Q: The target is a DUF6598 domain-containing protein from Poaceae: MWLIMWTLVHGQNRLEDHLDGYILMGDDLVELYGYIAVWDDLDLLLNYVVNISRDDPIIVEKGSLISMAGGPRRGIYMNDDGLIEYDMRIKRGRREGDDLQVIDGATILSPWGTSKRPFTFNISGDCGSAVAITLAYLSSAVEATVEVPVSEVQSGFHMSLRCFPIGYYDEIRLFDGAIVKSCALKRSVVAVVRWSSIRLKFKLCASSSGSESHRRCTFKAKTHGHNTREIKTDFALISVKVTWSTLGDAR

The starting design is a 67-residue minibinder: MSQEFINRLMTAFFRIAGKRDRASRDRFIDDALEFFRLLKRSGRDFSEEEAEALIRAYLREKGYRLP

In silico complex, binder last:
Amino acid sequence: MWLIMWTLVHGQNRLEDHLDGYILMGDDLVELYGYIAVWDDLDLLLNYVVNISRDDPIIVEKGSLISMAGGPRRGIYMNDDGLIEYDMRIKRGRREGDDLQVIDGATILSPWGTSKRPFTFNISGDCGSAVAITLAYLSSAVEATVEVPVSEVQSGFHMSLRCFPIGYYDEIRLFDGAIVKSCALKRSVVAVVRWSSIRLKFKLCASSSGSESHRRCTFKAKTHGHNTREIKTDFALISVKVTWSTLGDAR
Amino acid sequence: MSQEFINRLMTAFFRIAGKRDRASRDRFIDDALEFFRLLKRSGRDFSEEEAEALIRAYLREKGYRLP
């Protein structure tokens, strides 16, 4: 019998391009939109892990990460089996009727009898395309909400933000892109094993010089409250706020 | 039951019926969950052929039209 009390599901989603009879754009770039969402034990609402509107699709190529920016709105609570639901499409013009269905359906997430290590499974579609979902079931985890306002931007730079929950076997990409003016990253939610830590790794590349800087900060997991850190550089002030929650009052 | 088998089972469930009832997605998903729980509660191991036959029988009982 697998004892399942509090399992937070965390993962990264990738577009697996098995579009063999299907040549898209000259550089194999596609406009991807749709959603991946989890229905868990906390409430009757879908918790969107990916939610990309048709009007603001992401541009991706084969094997690219699907952005999880802005979702999920909270950690995913797995007391028993959960549901993951998905509808992802490729935009092919103005008419939605001309779009290609990448994946559509739902499956059951069952932490019972699975390894505590991250694992990956593919959701396959009718057109030879797939989405790879990587996730882990973490016992005794807490929710870390990561917010990163960027201010005092003196010059453009590229930023890569990766997250490493200590005791997790892989890093999670939270952001990768150009920053040209003050902004705030869309917040991210990450599961962290209680009494462990989360490490944030920043790779910063100044556009003008091409120079590369690596910065990191580590936060010990809490059951509530928050932590802040500031990273001051020659081209910007990067502020980090991590807010902690147990989801414990949800049941 | 392995996550791979669960995924194939649920993919078959949606393939057999889902394309014909997308407008009622929430109800269809509730039926899929009910079916999965019934299958799990039986305690039996099922081949994929047996599971697909049970999917078809369940969907017909629920009133879905099958090809």
């Amino acid at each position: 019998m697998w004892l399942i009390m509090w399992t937070l599901v965390h993962g990264q989603n990738r577009l697996e391009d098995h579009l063999d009879g299907y040549i898209l754009m000259g550089d194999d770039l596609v406009e991807l939109y749709g959603y991946i969402a989890v229905w868990d034990d906390l409430d009757l609402l879908l918790n969107y892990v990916v939610n990309i509107s048709r009007d603001d699709p992401i541009i991706v190529e084969k094997g690219s990460l699907i952005s999880m920016a802005g979702g999920p709105r909270r950690g995913i609570y797995m007391n028993d089996d959960g549901l993951i639901e998905y509808d992802m499409r490729i935009k092919r013009g103005r008419r939605e009727g001309d779009d290609l269905q990448v994946i559509d359906g739902a499956t059951i997430l069952s932490p019972w009898g699975t390894s505590k290590r991250p694992f990956t499974f593919n959701i396959s579609g009718d057109c030879g395309s797939a989405v790879a979902i990587t996730l882990a079931y973490l016992s005794s985890a807490v929710e870390a909400t990561v917010e990163v306002p960027v201010s005092e931007v003196q010059s453009g730079f590229h930023m890569s933000l990766r997250c490493f929950p200590i005791g997790y076997y892989d890093e999670i990409r939270l952001f990768d892109g150009a920053i040209v003016k003050s902004c705030a990253l869309k917040r991210s939610v990450v599961a962290v094993v209680r009494w462990s830590s989360i490490r944030l790794k920043f790779k910063l590349c100044a556009s003008s010089s091409g120079s590369e800087s690596h910065r990191r900060c580590t936060f010990k997991a809490k059951t509530h409250g928050h932590n802040t850190r500031e990273i001051k550089t020659d081209f910007a002030l990067i502020s980090v706020k991590v807010t902690w929650s147990t989801l414990g009052d949800a049941r | 039951m392995s996550q791979e088998f669960i995924n194939r089972l649920m993919t078959a469930f949606f393939r057999i019926a889902g394309k014909r009832d997308r407008a009622s997605r929430d109800r269809f998903i509730d039926d899929a969950l009910e079916f999965f729980r019934l299958l799990k509660r039986s305690g039996r191991d099922f081949s994929e052929e047996e599971a697909e036959a049970l999917i078809r029988a369940y969907l017909r009982e629920k009133g879905y039209r099958l090809p």

Where do they meet?

A: Two binder helices lie against a mostly beta-strand surface. Helix 1 follows the target from Gly105 to Ser110, while helix 2 reaches its Leu83, Ile108 and acidic Asp81, Glu85 and Asp104. All structures here are computer models, and the binding effects are predicted from them rather than measured.

Q: With that design as the baseline, what does F14T+L33V do?

A: It is predicted to bind more weakly. In helix 1, Phe14 rests on the target's Gly105 and Ala106, which the smaller threonine only grazes. In helix 2, valine trades Leu33's contact with target Ile108 for Leu83. A new salt bridge from binder Arg20 to target Asp104 apparently cannot offset the lost packing.

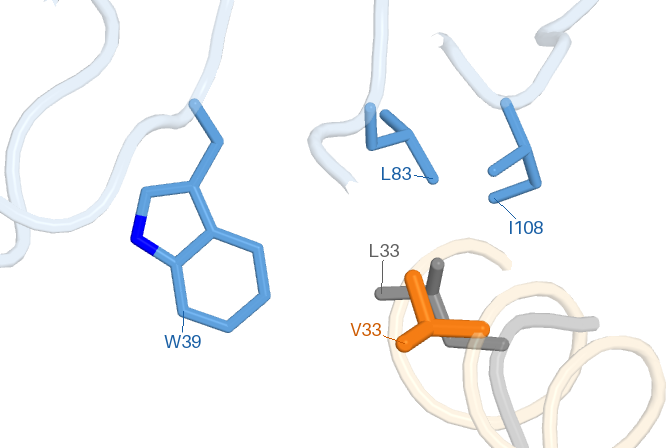
L33V near target Trp39, Leu83 and Ile108, with the old side chain gray, the new one orange and target residues blue. Only one of the repeated predictions is pictured each time, with dashes for its possible hydrogen bonds; the text goes by what most predictions agree on, which may be fewer bonds.

Q: What about F14H+D30I?

A: That is also a predicted loss. Histidine puts a more polar ring where Phe14 covers target Gly105 and Ala106, and isoleucine replaces helix 2's Asp30, which just brushes target Trp39. The mutant cannot be placed reliably, so its contacts are unknown.

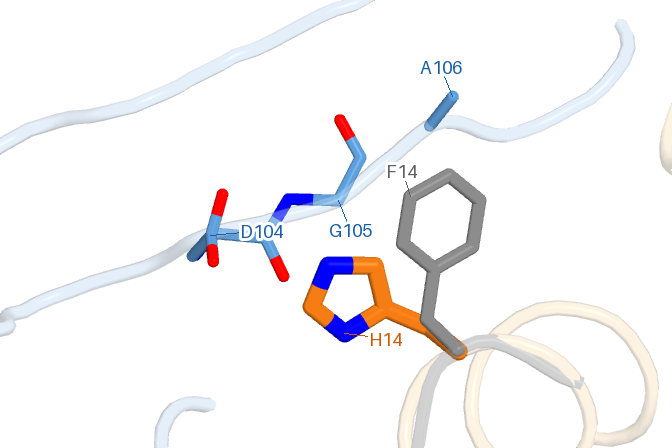
F14H laid onto the baseline's pose, beside target Asp104, Gly105 and Ala106.

Q: And F14Y+R25M?

A: It is inferior by the score, with an uncertain pose. Tyrosine adds a hydroxyl to the binder's Phe14 ring. Arg25, in helix 2, forms salt bridges with target Glu85 and Asp104 and hydrogen bonds to Tyr35 and the backbone of Tyr86 and Gly105. Uncharged methionine cannot reproduce that network, which may contribute.

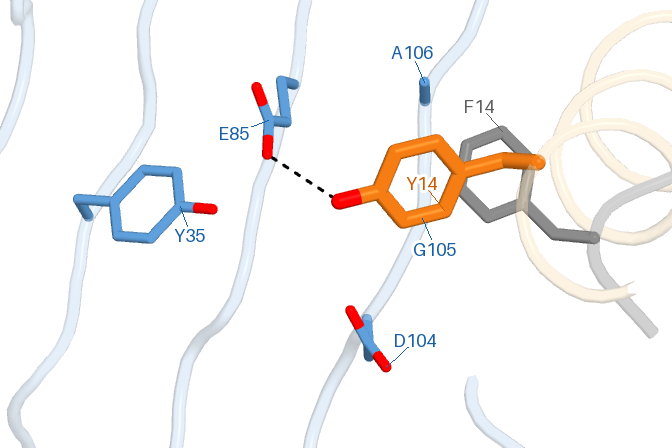
F14Y with target Tyr35, Glu85, Asp104, Gly105 and Ala106.

Q: How does M10V+L33V fare?

A: The predicted loss is large. The binder's Met10 lies across target Thr107 and Ile108, and its Leu33 meets Ile108 from the other helix. Two short valines may leave this patch poorly covered, though no dependable pose shows it.

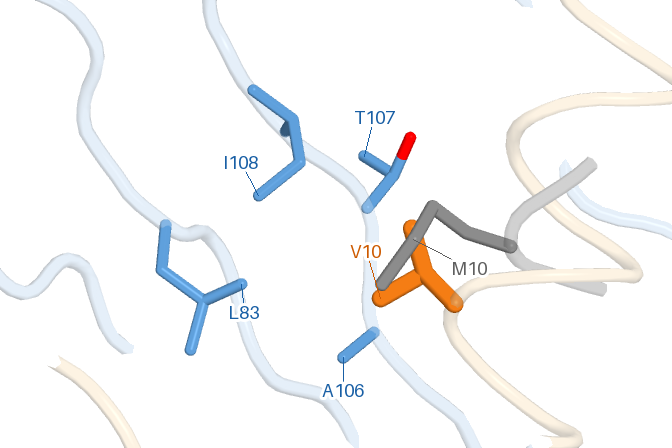
M10V beside target Leu83, Ala106, Thr107 and Ile108.

Q: What happens with Q3Y+I6V, early in helix 1?

A: The modelled interaction gets much weaker. Binder Gln3 hydrogen bonds to the backbone of target Ile108 and Ser110 and touches Phe119 and Phe121, while binder Ile6 leans on Ile108. The new contacts are unresolved, but tyrosine lacks glutamine's amide and valine has less reach than isoleucine.

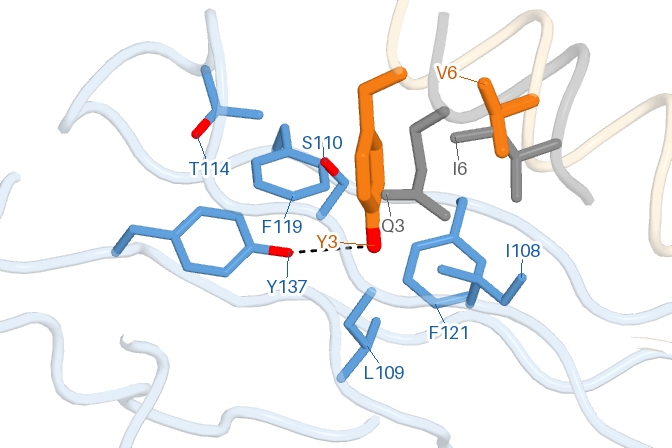
Q3Y+I6V near target Ile108, Ser110, Phe119 and Phe121.

Q: What does F14L+R25K give?

A: Much weaker predicted binding, and no settled pose. Leucine removes the flat ring over target Gly105 and Ala106. Lysine keeps the charge of binder Arg25 but lacks the branched guanidinium group that bonds to several partners at once. Shape may therefore matter at either position.

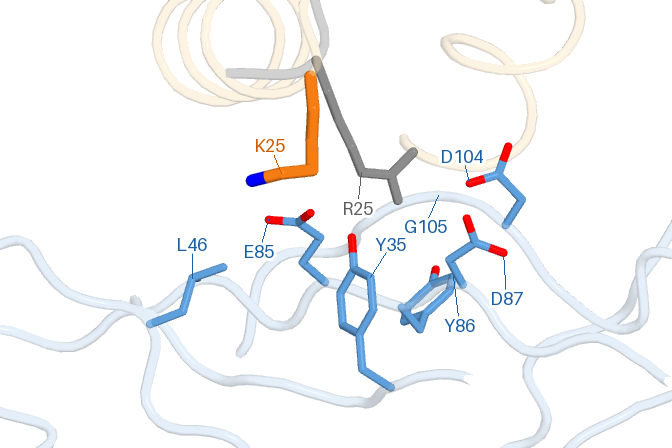
R25K laid onto the baseline's pose, near target Tyr35, Glu85, Tyr86 and Asp104.

Q: And N7Y+L33G?

A: It is far inferior by the score. Binder Asn7 hydrogen bonds to target Thr107 and sits against Phe121, where tyrosine may be too bulky. Glycine removes Leu33's side chain from target Ile108 and may loosen helix 2. Without a reliable pose, both explanations are tentative.

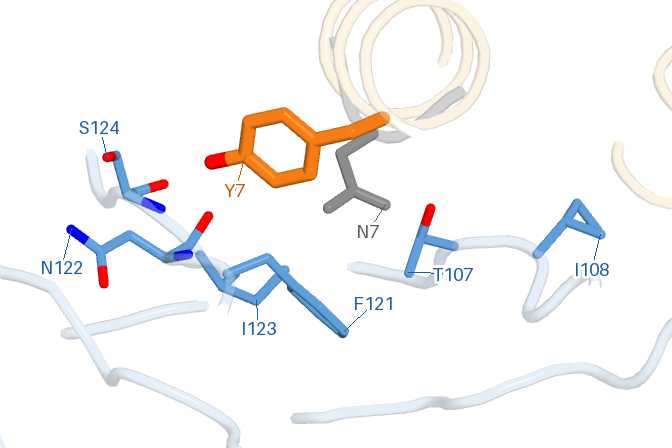
N7Y laid onto the baseline's pose, near target Thr107, Ile108 and Phe121.

Q: What about K19T+R22F?

A: The pair is predicted to be harmful. Neither the binder's loop residue Lys19 nor Arg22 in helix 2 touches the target consistently, and the mutant's placement is unclear, so contacts do not explain this result.

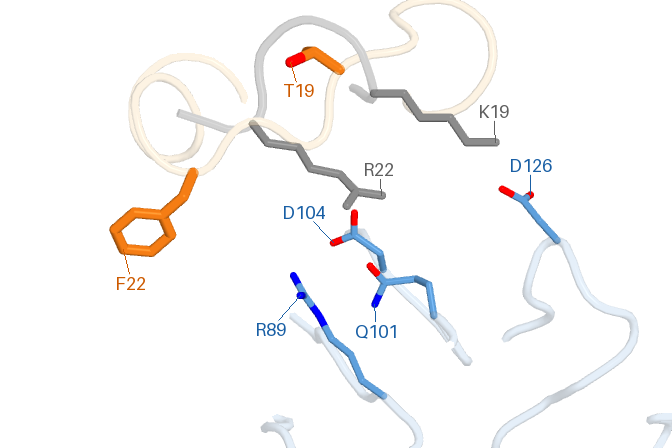
K19T+R22F laid onto the baseline's pose, with target Arg89, Gln101, Asp104 and Asp126.

Q: How does D26R+D30M fare, in helix 2?

A: It is predicted to bind more tightly and becomes the baseline. Binder Asp26 holds a negative charge near target Glu85; arginine turns that likely repulsion into a salt bridge and also lies against Trp39. Methionine settles on the same target ring, which Asp30 hardly reaches. Both changes make chemical sense, but their contributions cannot be separated.

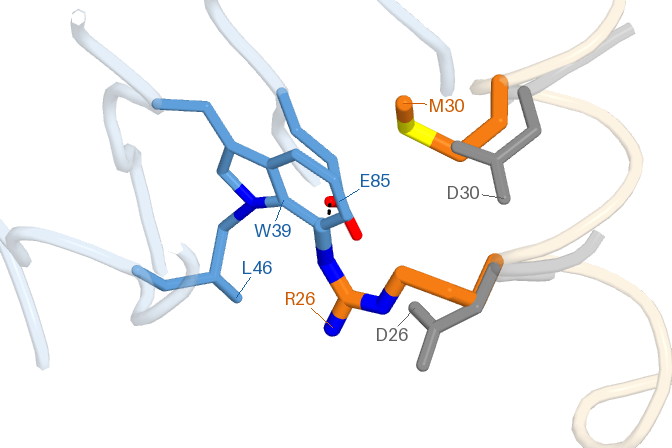
D26R+D30M with target Trp39, Leu46 and Glu85.

Q: What does adding T11E+F36Y do?

A: It brings a predicted gain, so both mutations join the baseline. In helix 2, Tyr36 keeps phenylalanine's packing against target Asp81 and Ile108 and adds a hydrogen bond to Asp81. Binder position 11 makes no lasting contact either way. Elsewhere, binder Gln3 gains a backbone bond to target Ser110 but leaves Phe119 and Phe121, and binder Asn7 loses packing against target Thr107. The new hydroxyl is a plausible cause, though it is not isolated.

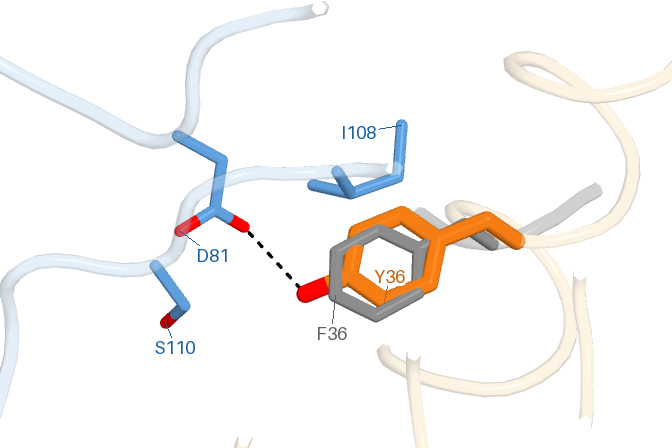
F36Y beside target Asp81, Ile108 and Ser110.

Q: From there, what about N7D+Y36F?

A: That is a large predicted loss. Binder Phe36 retains the packing but cannot hydrogen bond to target Asp81. Binder Asp7 still bonds to target Thr107, yet loses contact with Phe121 and brings negative charge toward an acidic surface. Added contacts, from binder Arg25 to target Gly105 and binder Leu33 to target Ile108, do not appear to compensate.

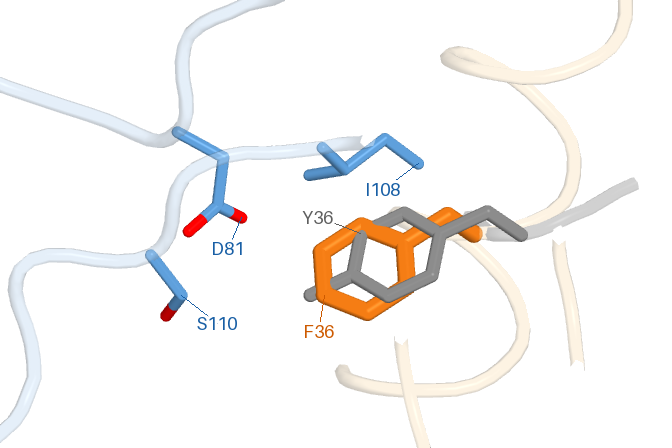
Y36F beside target Asp81, Ile108 and Ser110.

Q: And N7S+R25S?

A: The mutant is predicted to bind far more weakly, and its pose is uncertain. Serine can hydrogen bond, but may be too short to replace binder Asn7 at target Thr107, or binder Arg25 at target Tyr35 and Tyr86. It also has no charge to pair with the target's Asp104.

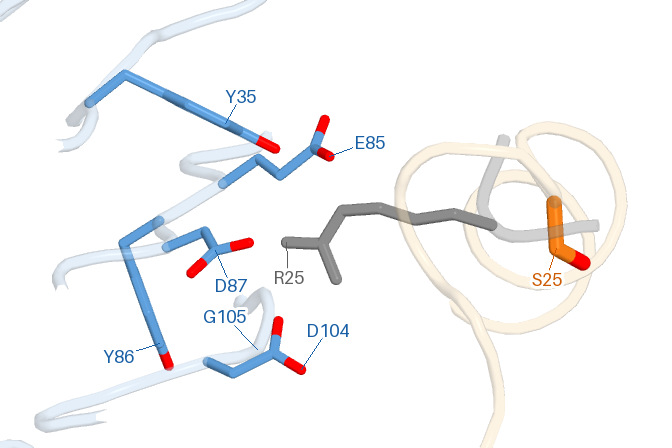
R25S near target Tyr35, Glu85, Tyr86 and Asp104.

Q: What comes of M10T+I29V?

A: The modelled interaction weakens greatly. Binder Thr10 gains a hydrogen bond to target Thr107 but gives up methionine's contact with Ile108. In helix 2, Val29 keeps target Leu83 and Ala106 while exchanging Glu85 for Trp39. Other contacts shift too: binder Tyr36 bonds to target Ser110 instead of Asp81, and binder Phe14 leaves target Gly105. Smaller central side chains may unsettle the wider fit.

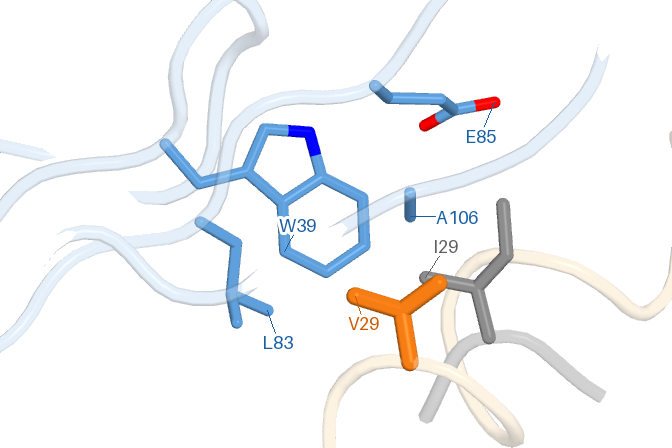
I29V among target Trp39, Leu83, Glu85 and Ala106.

Q: How about R22A+R25I?

A: It is far inferior by the score. Alanine removes a positive charge that, in this baseline, sits near target Arg89. Any relief is probably outweighed by losing binder Arg25's bonds to target Tyr35, Tyr86 and Asp104, although the mutant has no trustworthy placement.

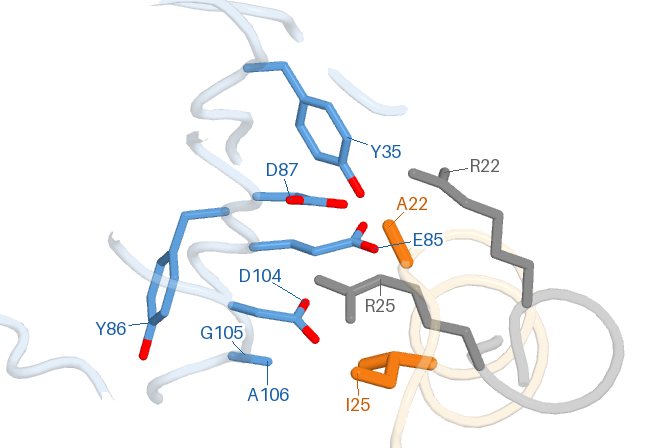
R22A+R25I with target Tyr35, Glu85, Tyr86 and Asp104.

Q: What does M10F+Y36F do?

A: It is predicted to be very harmful. Binder Phe10 keeps methionine's contacts with target Thr107 and Ile108 and adds Ala106. Binder Phe36 stays on target Ile108 but loses both packing and hydrogen bonding with Asp81. That loss may be responsible, or the rigid ring at position 10 may fit less well.

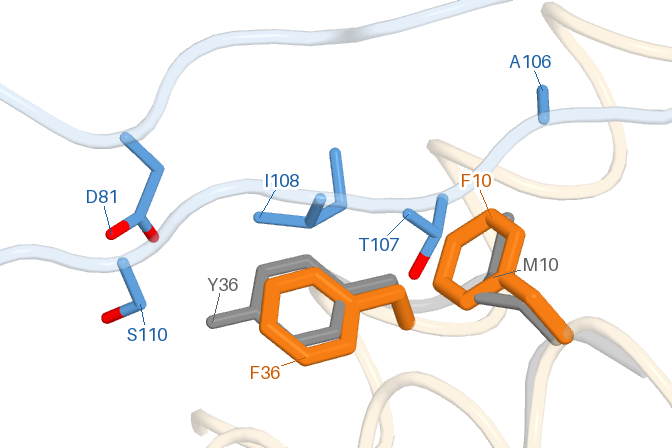
M10F+Y36F with target Asp81, Ala106, Thr107 and Ile108.

Q: And I6M+Y36S?

A: Predicted binding is much weaker. Binder Met6 touches target Ile108 as isoleucine does, but Ser36 keeps none of tyrosine's contacts with target Asp81 and Ile108. Binder Asn7 also moves its hydrogen bond from target Thr107 to the Ile108 backbone. Losing the tyrosine seems the likelier cause.

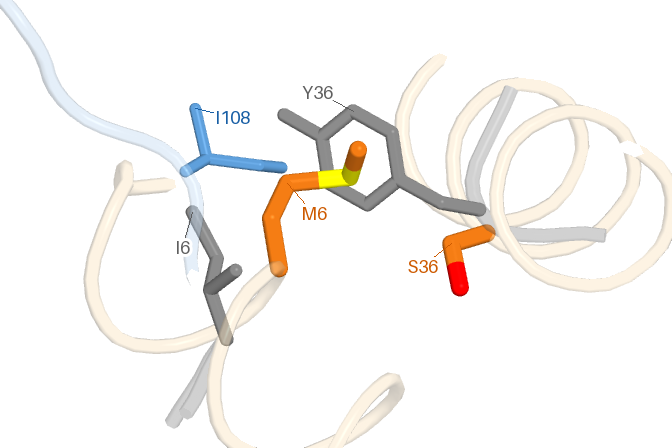
I6M+Y36S near target Ile108, with the old binder laid onto the new pose.

Q: Which design is best overall?

A: The one carrying T11E+D26R+D30M+F36Y, which is far superior to the start by the score: MSQEFINRLMEAFFRIAGKRDRASRRRFIMDALEFYRLLKRSGRDFSEEEAEALIRAYLREKGYRLP

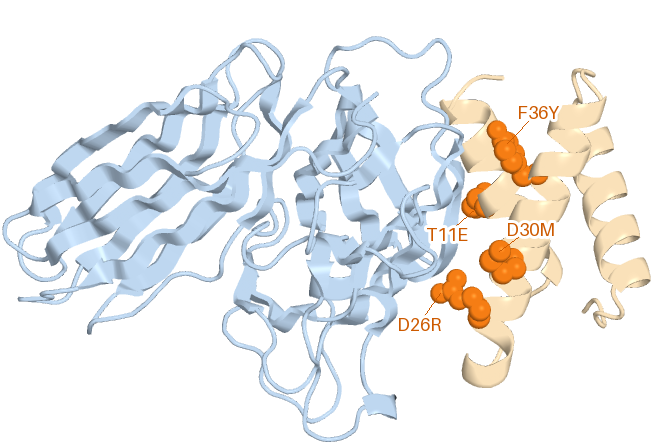
The final complex, with the target pale blue, the binder pale orange and the side chains changed by T11E+D26R+D30M+F36Y as orange spheres.

Q: What does this target want from a binder?

A: The predictions favor a nonpolar center, with binder Ile6, Met10, Phe14 and Ile29 covering the target's Leu83 and its strand from Gly105 to Ile108, and binder Met30 against target Trp39. Alongside, the binder's Gln3 and Asn7 supply amides for hydrogen bonds to target Thr107 and the nearby backbone.

They also favor partners for the target's acids: binder Arg25 for Asp104, Arg26 for Glu85, Lys19 for Asp126, and both Lys40 and the Tyr36 hydroxyl for Asp81. They disfavor shrinking the central side chains, replacing Arg25 or Tyr36, and facing target Glu85 with another acid. Because the mutations all come in pairs, each preference at a single position remains an inference.